Substitutions in a nanobody against a four helix bundle protein

The surface this nanobody covers is mostly helical. It combines a stretch near the target's N terminus with a helix near its C terminus, and it mixes polar and charged side chains with a few hydrophobic ones. The target is a four helix bundle protein from Bacteroidota.

The target sequence: MSKIESFEDLTVYQNGLQLAIDLYKKLAHSKEYSLKDQIFRSAVSIPSNIAEGFEREYNKEFIRFLRIVKGSSGELRTQIYIAEGIGIIEKETAMELVSKCKHISSMLRNLIKTRTERFRD

The starting nanobody: EVQLVESGGGVVQPGRSLRLSCAASGFTFSIYTMHWVRQAPGKGLEWIGNIGLLGTTNYNPSLKSLVTISRDDSTNTLYLQMNSLRAEDTAIYYCARAGMSDEILEYWGKGTLVTVSS

The predicted pose of the binder on its target:
């Protein structure tokens, strides 16, 4: 039986944190400041809102924040497609980043489902 | 297909140490939280601990001083180091991968038997 006592223990949190760090490193050299700022905001909001929703302790609030995070994941994925289309991210790098966003979205969907089904409030 | 294969079990004397391995294949090992669980003869499952993709470990408080979990993402391998083994540590040891929600251990290995006896 696994124990989730803090948001740091959530796999989706760890994936979101790593993705945000990777994006900062990969885009450090870019001069597309407007898109870069939007990408960074979306990327940081993923682990940040998972943490905030968890710390509010009400299951309904956690679910609400997880839905916000799912939106941020989709927003980030769109911004990565734009970055690739204008040439500031290579196609192979963009595909890898998109895959990570899709994985995060899938984790969020399943976590929302589990929290909705197991933790009635 | 997700596969988890434990190895390193066997008969060991009390007081000795043992390191178990779990070889993972069929999924991207580096992005999942991995767990160790054991089952003593005639007993229920006992969670040992986990390790996240950032290296953060959590342990069952009753076992914390006796075990260390590590991972090597370059070889897709999970490890369990056990020290100062006692007869009560005799069990089948399983590695498991967390499901997508982290609240269910979705994929399990076949287990490796550790017998601690004089």
């Amino acid at each position: 039986m696994s124990k989730i006592e803090s948001f740091e223990d959530l796999t989706v949190y760890q994936n979101g944190l790593q993705l945000a760090i990777d994006l900062y490193k990969k885009l450090a050299h870019s001069k597309e400041y407007s898109l870069k700022d939007q990408i960074f905001r979306s990327a940081v909001s993923i682990p940040s809102n998972i943490a905030e929703g968890f710390e509010r302790e009400y299951n309904k609030e956690f679910i609400r924040f997880l839905r916000i995070v799912k939106g941020s994941s989709g927003e980030l994925r769109t911004q990565i497609y734009i970055a690739e289309g204008i040439g500031i991210i290579e196609k192979e790098t963009a595909m890898e980043l998109v895959s990570k966003c899709k994985h995060i979205s899938s984790m969020l969907r399943n976590l929302i489902k589990t929290r909705t089904e197991r933790f009635r409030d | 297909e997700v596969q988890l294969v434990e190895s390193g079990g066997g008969v060991v004397q009390p007081g000795r140490s043992l390191r178990l391995s779990c070889a993972a294949s069929g999924f991207t090992f580096s992005i999942y939280t991995m767990h160790w669980v054991r089952q003593a003869p005639g007993k229920g499952l006992e969670w040992i601990g986990n390790i996240g993709l950032l290296g953060t470990t959590n342990y069952n408080p009753s076992l914390k001083s006796l075990v260390t979990i590590s991972r090597d993402d370059s070889t897709n391998t999970l490890y369990l180091q056990m020290n100062s083994l006692r007869a009560e540590d005799t069990a089948i040891y399983y590695c498991a991968r967390a499901g997508m929600s982290d609240e269910i251990l979705e994929y399990w290995g076949k287990g490796t038997l550790v017998t601690v006896s004089s």

All structures and effects here are computed predictions, and none has been confirmed by experiment. Residues are numbered sequentially along each chain, not by an antibody scheme. Each step modifies the best design so far, which we call the parent.

We begin with I31E in CDR1. The binder's Ile31 rests against target His103 and makes a backbone hydrogen bond to target Asn15. The predicted effect is negative. The variant cannot be placed reliably on the target, so we have no new contacts to inspect, but a carboxylate may be a poor replacement for hydrocarbon here.

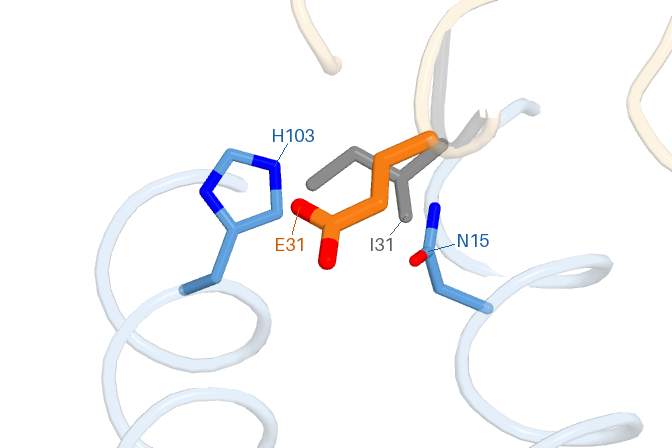
I31E laid onto the parent's pose, with the old side chain in gray, the new one in orange, and target Asn15 and His103 in blue. The close-ups each come from a single predicted structure, whose polar contacts are dashed; some don't hold up in repeat predictions, and the text doesn't count them.

Next comes M100D in CDR3, where the binder's Met100 lies along His103, Ser106, Met107 and Asn110 of the target's C-terminal helix. This substitution is predicted to weaken binding. No dependable pose emerges, and a short, charged aspartate probably cannot cover the surface that methionine spans.

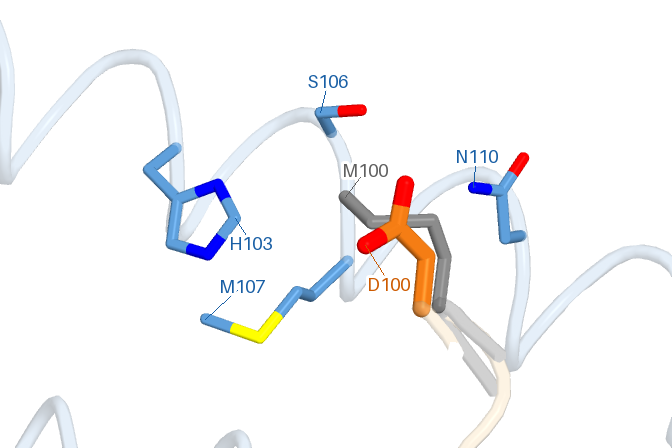
M100D beside target His103, Ser106, Met107 and Asn110.

L54F+M100E changes the same methionine together with Leu54 of CDR2, which touches target Gln14 and Gln18. The pair is predicted to destabilize the complex, and its geometry is uncertain. That fits a dislike of acids at position 100, although we cannot divide the blame between the two substitutions.

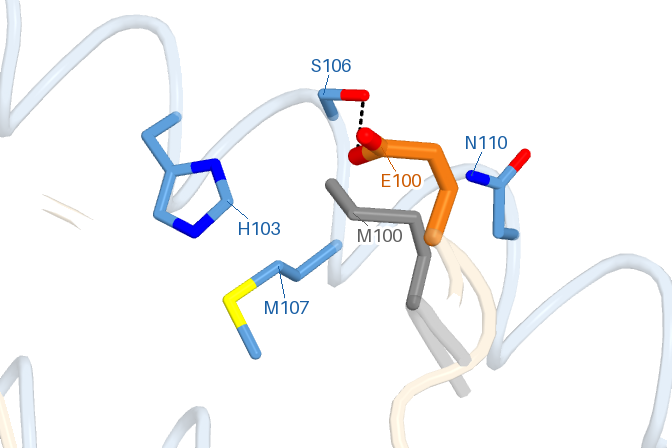
M100E with target His103, Ser106, Met107 and Asn110.

With E103D we turn to the binder's Glu103, in CDR3. It forms salt bridges with the target's Arg115 and Arg118 and leans on its Thr114 and Phe119. The variant is predicted to bind worse and has no trustworthy pose. Aspartate keeps the charge but is one methylene shorter, so reach may matter.

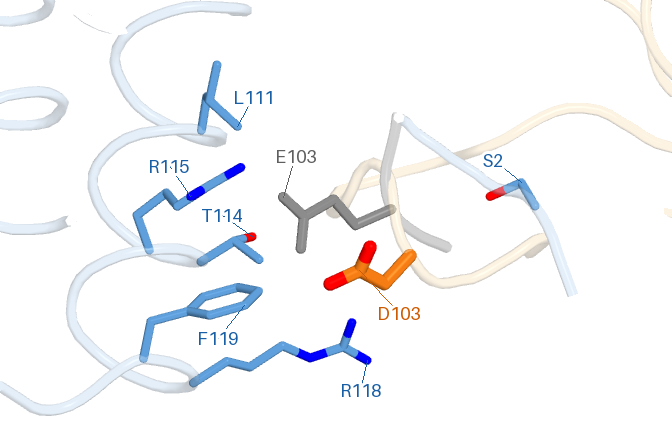
E103D overlaid on the parent's pose, near target Thr114, Arg115, Arg118 and Phe119.

E103I replaces that same arginine-paired glutamate with a branched hydrocarbon. It is predicted to be damaging. The new contacts are unresolved, but isoleucine cannot form salt bridges, and the two variants together suggest that both length and charge count here.

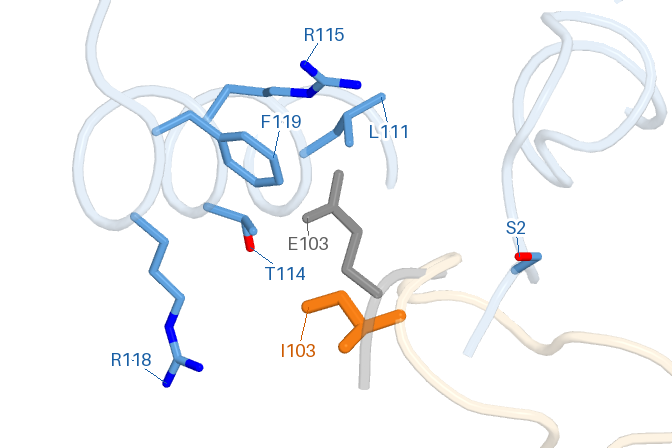
E103I near target Thr114, Arg115, Arg118 and Phe119.

One residue earlier in CDR3 we have D102T. Asp102 contacts target Leu10 and Thr11, and hydrogen bonds to both the side chain and the backbone of Thr11. Here the predicted effect is negative, with no clear placement of the nanobody. A single hydroxyl presumably cannot reproduce what the two carboxylate oxygens do.

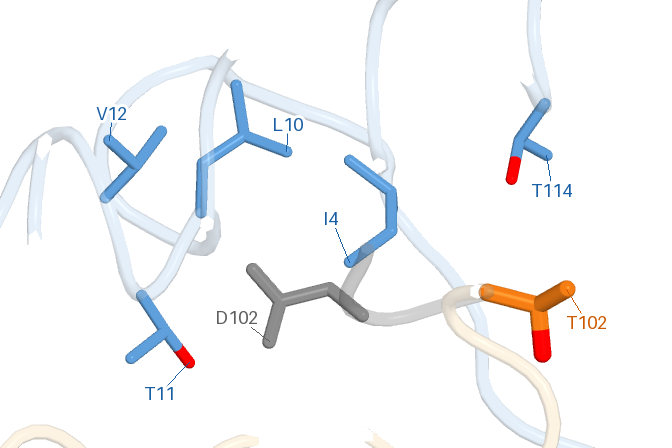
D102T laid onto the parent's pose, among target Ile4, Leu10, Thr11, Val12 and Thr114.

T33Y concerns another partner of target Thr11, since Thr33 of CDR1 also hydrogen bonds to it. Tyrosine is predicted to destabilize the complex. Without a reliable structure, we can only infer that the ring is too large for a site where a small polar group fits.

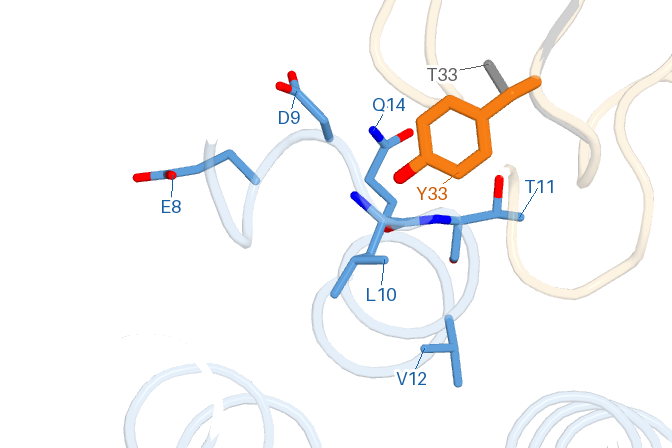
T33Y superimposed on the parent's pose, with target Glu8 through Val12 and Gln14.

I31Q+S101H alters two loops at once. Ile31 sits against target His103, while Ser101 of CDR3 touches target Leu111 and hydrogen bonds to target Thr114. The combination is predicted to weaken binding, and its pose is unsettled. Added polarity at 31, added bulk at 101, or both could be responsible.

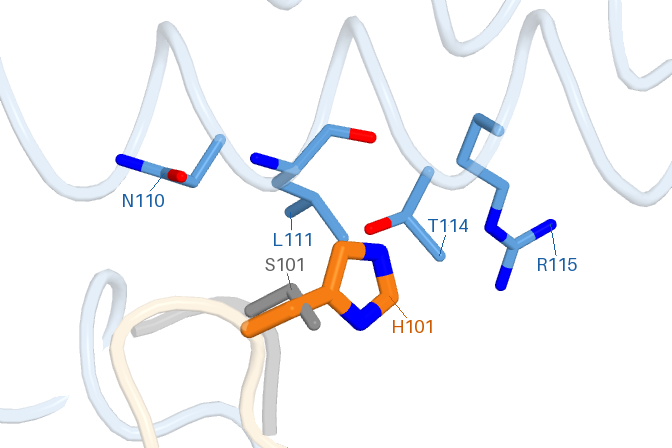
S101H laid onto the parent's pose, facing target Asn110, Leu111, Thr114 and Arg115.

Now take Y32D in CDR1, where the ring of Tyr32 lies against target His103. This variant is predicted to bind worse. It yields no credible pose, and the loss of aromatic packing is a likely cause. The starting design is still the parent.

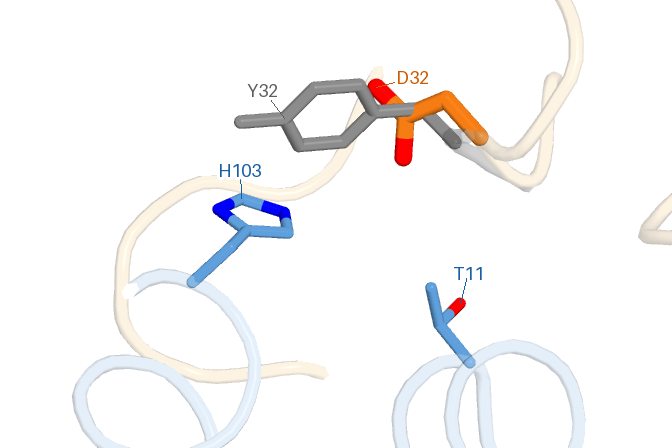
Y32D overlaid on the parent's pose, with target Thr11 and His103.

I31L exchanges the isoleucine beside target Asn15 and His103 for its isomer. The substitution is predicted to be advantageous, and this variant becomes the parent. Leu31 keeps both the backbone hydrogen bond and the packing, while the binder's Asp102 loses its contact with target Leu10. These contacts do not explain the gain, though leucine's branching may fit the site better.

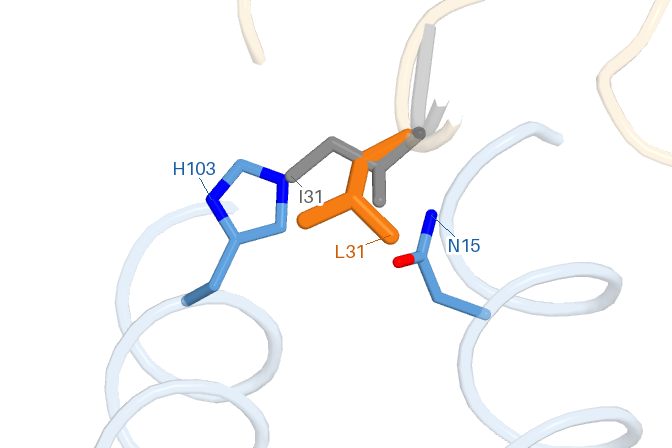
I31L beside target Asn15 and His103.

L31T+L54S puts small hydroxyl side chains in place of two binder leucines: Leu31, which meets target Asn15 and His103, and Leu54, which meets target Gln14. The predicted effect is strongly negative, so both leucines stay. The complex cannot be modelled with confidence. Lost hydrophobic surface is a plausible cause, but either position could dominate.

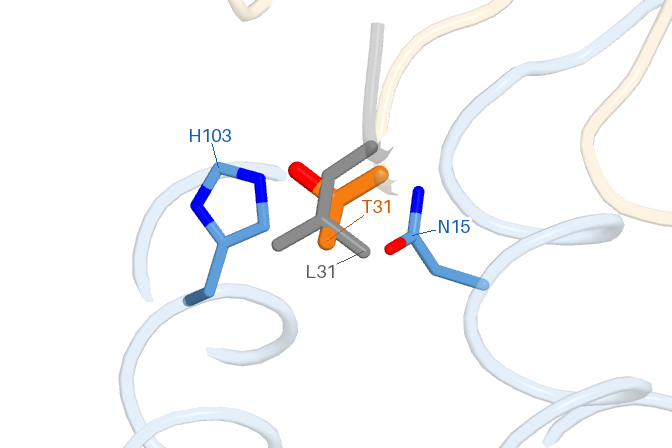
L31T beside target Asn15 and His103.

S101D returns us to CDR3, where Ser101 touches target Leu111 and Thr114 and hydrogen bonds to the latter. Aspartate is predicted to strengthen binding and is carried forward. Asp101 preserves the hydrogen bond and the packing with Thr114, and also reaches target Asn110. A compact carboxylate may be a better hydrogen bond acceptor, and its charge may suit a helix that carries arginines nearby.

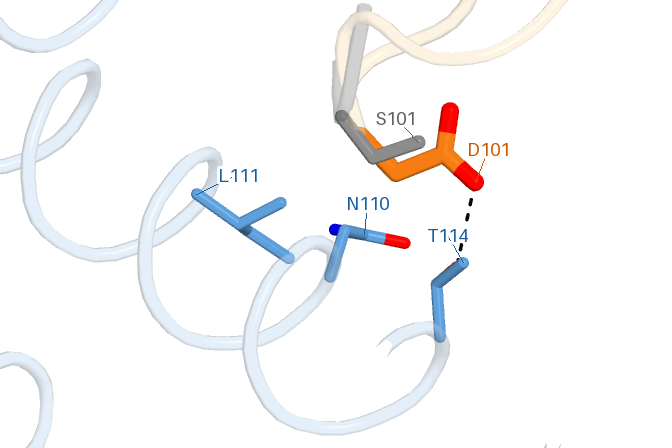
S101D with target Asn110, Leu111 and Thr114.

In CDR2, N58K replaces an asparagine that hydrogen bonds to target Asp9. The predicted effect is positive, and the lysine joins the parent. Lys58 makes salt bridges with target Glu5 and Asp9 and a hydrogen bond to the backbone of target Lys3. A long, positive side chain seems well matched to this acidic patch, even though the binder's Leu54 loses contact with target Gln14.

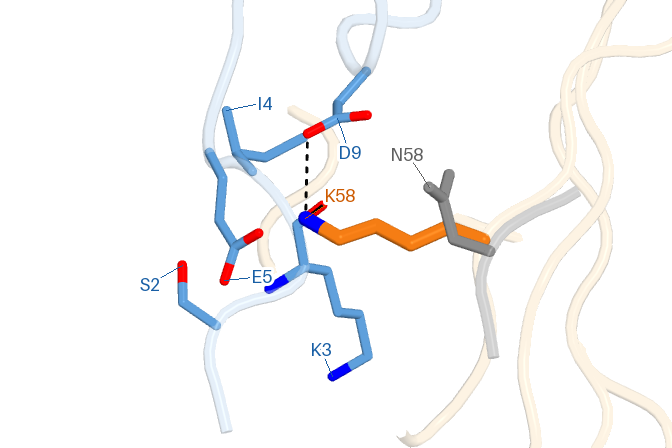
N58K with target Ser2, Lys3, Ile4, Glu5 and Asp9.

Y32W+T56V enlarges the CDR1 ring that rests on target His103 and changes Thr56 of CDR2, which only grazes target Gln14. Together they are predicted to stabilize the complex, and both are kept. Trp32 covers target Met107 as well as His103, and Val56 settles against Gln14. Meanwhile the binder's Met100 lets go of target His103, and its Asp101 of target Asn110. Either new contact might account for the gain, and this step alone cannot tell us which.

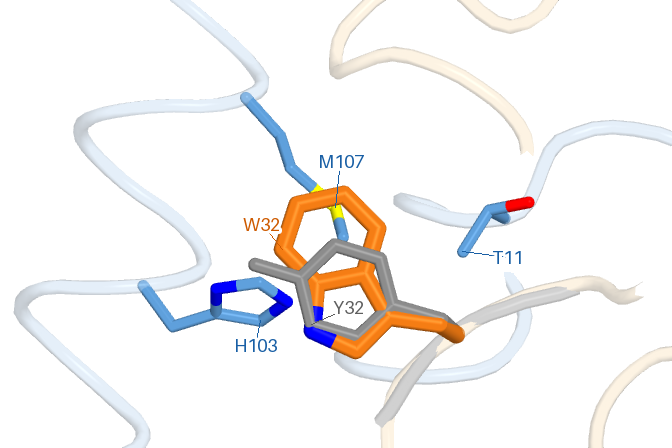
Y32W with target Thr11, His103 and Met107.

L31E brings glutamate to position 31 in the current parent, where leucine has its backbone hydrogen bond to target Asn15 and lies on target His103. The change is predicted to be damaging, and leucine stays. Glu31 retains both contacts and adds a salt bridge to target Lys100. Elsewhere, CDR3 gains contacts with target Ser2, His103 and Asn110 but loses one with Leu111, while the binder's Val56 leaves target Gln14 and its Lys58 loses the hydrogen bond to target Lys3. Those losses, or the cost of partly burying a charge, may outweigh the salt bridge.

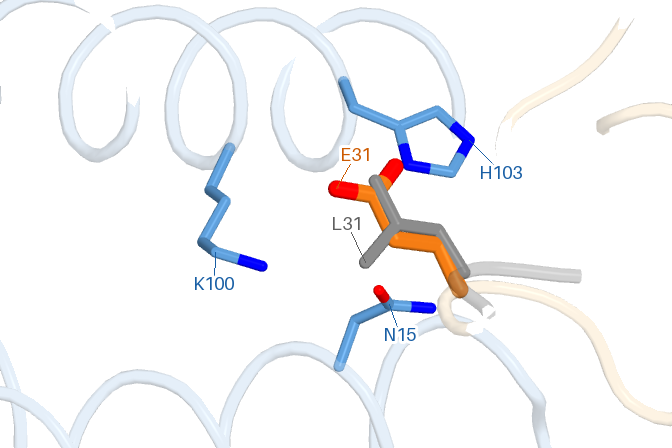
L31E with target Asn15, Lys100 and His103.

W32Y restores tyrosine where the binder's Trp32 spans target His103 and Met107. It is predicted to be tolerated, with essentially no change, and the parent keeps tryptophan. Tyr32 touches only His103. The binder's Met100 and Asp101 regain target His103 and Asn110 respectively, and its Lys58 loses the bond to target Lys3. Since this variant still carries Val56, the gain from Y32W+T56V probably comes mainly from the valine.

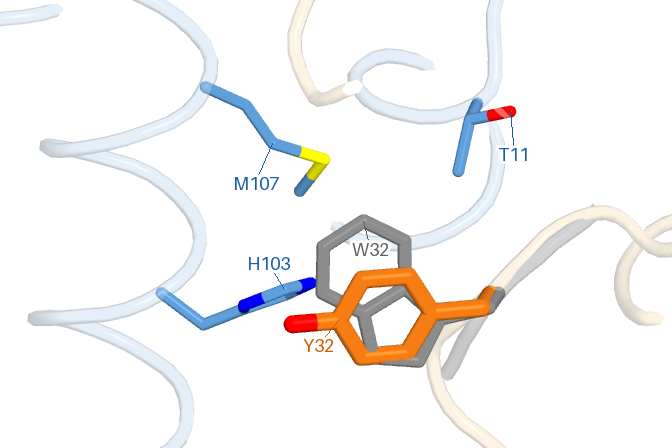
W32Y with target Thr11, His103 and Met107.

The best design of the series is therefore I31L+Y32W+T56V+N58K+S101D. It is predicted to bind far better than the start, and its interface is modelled with confidence.

Its sequence: EVQLVESGGGVVQPGRSLRLSCAASGFTFSLWTMHWVRQAPGKGLEWIGNIGLLGVTKYNPSLKSLVTISRDDSTNTLYLQMNSLRAEDTAIYYCARAGMDDEILEYWGKGTLVTVSS

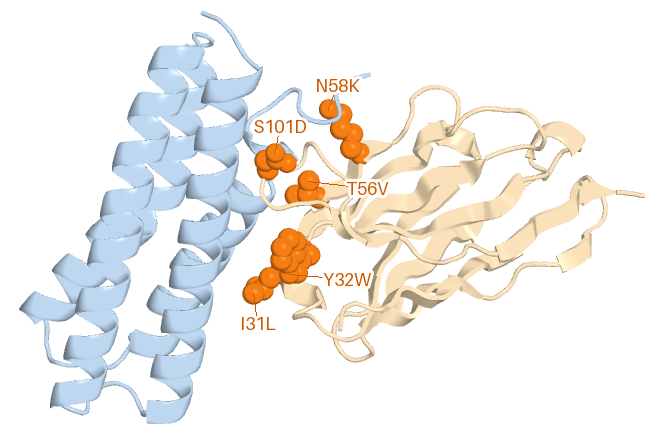
The whole final complex, with the target in pale blue, the binder in pale orange, and the side chains that differ from the start as orange spheres.

So what does this target want from a binder? Around its His103 and Met107, the predictions favor uncharged packing: leucine at binder position 31, tyrosine or tryptophan at 32, and methionine at 100. Farther along that helix, they favor aspartate at 101, bonded to target Thr114. Glutamate at binder position 103 is preferred to aspartate or isoleucine in the starting design, although its salt bridges are not among the final model's contacts.

On the N-terminal side, the predictions favor the binder's Thr33 and Asp102 as hydrogen bond partners for target Thr11, lysine at 58 for target Glu5 and Asp9, and valine at 56 against target Gln14. They argue against acids at binder positions 31, 32 and 100, a bulky ring at 33, threonine at 102, and making 31 and 54 small and polar together. Charge is favored only at particular sites, and a new salt bridge does not by itself ensure better predicted binding.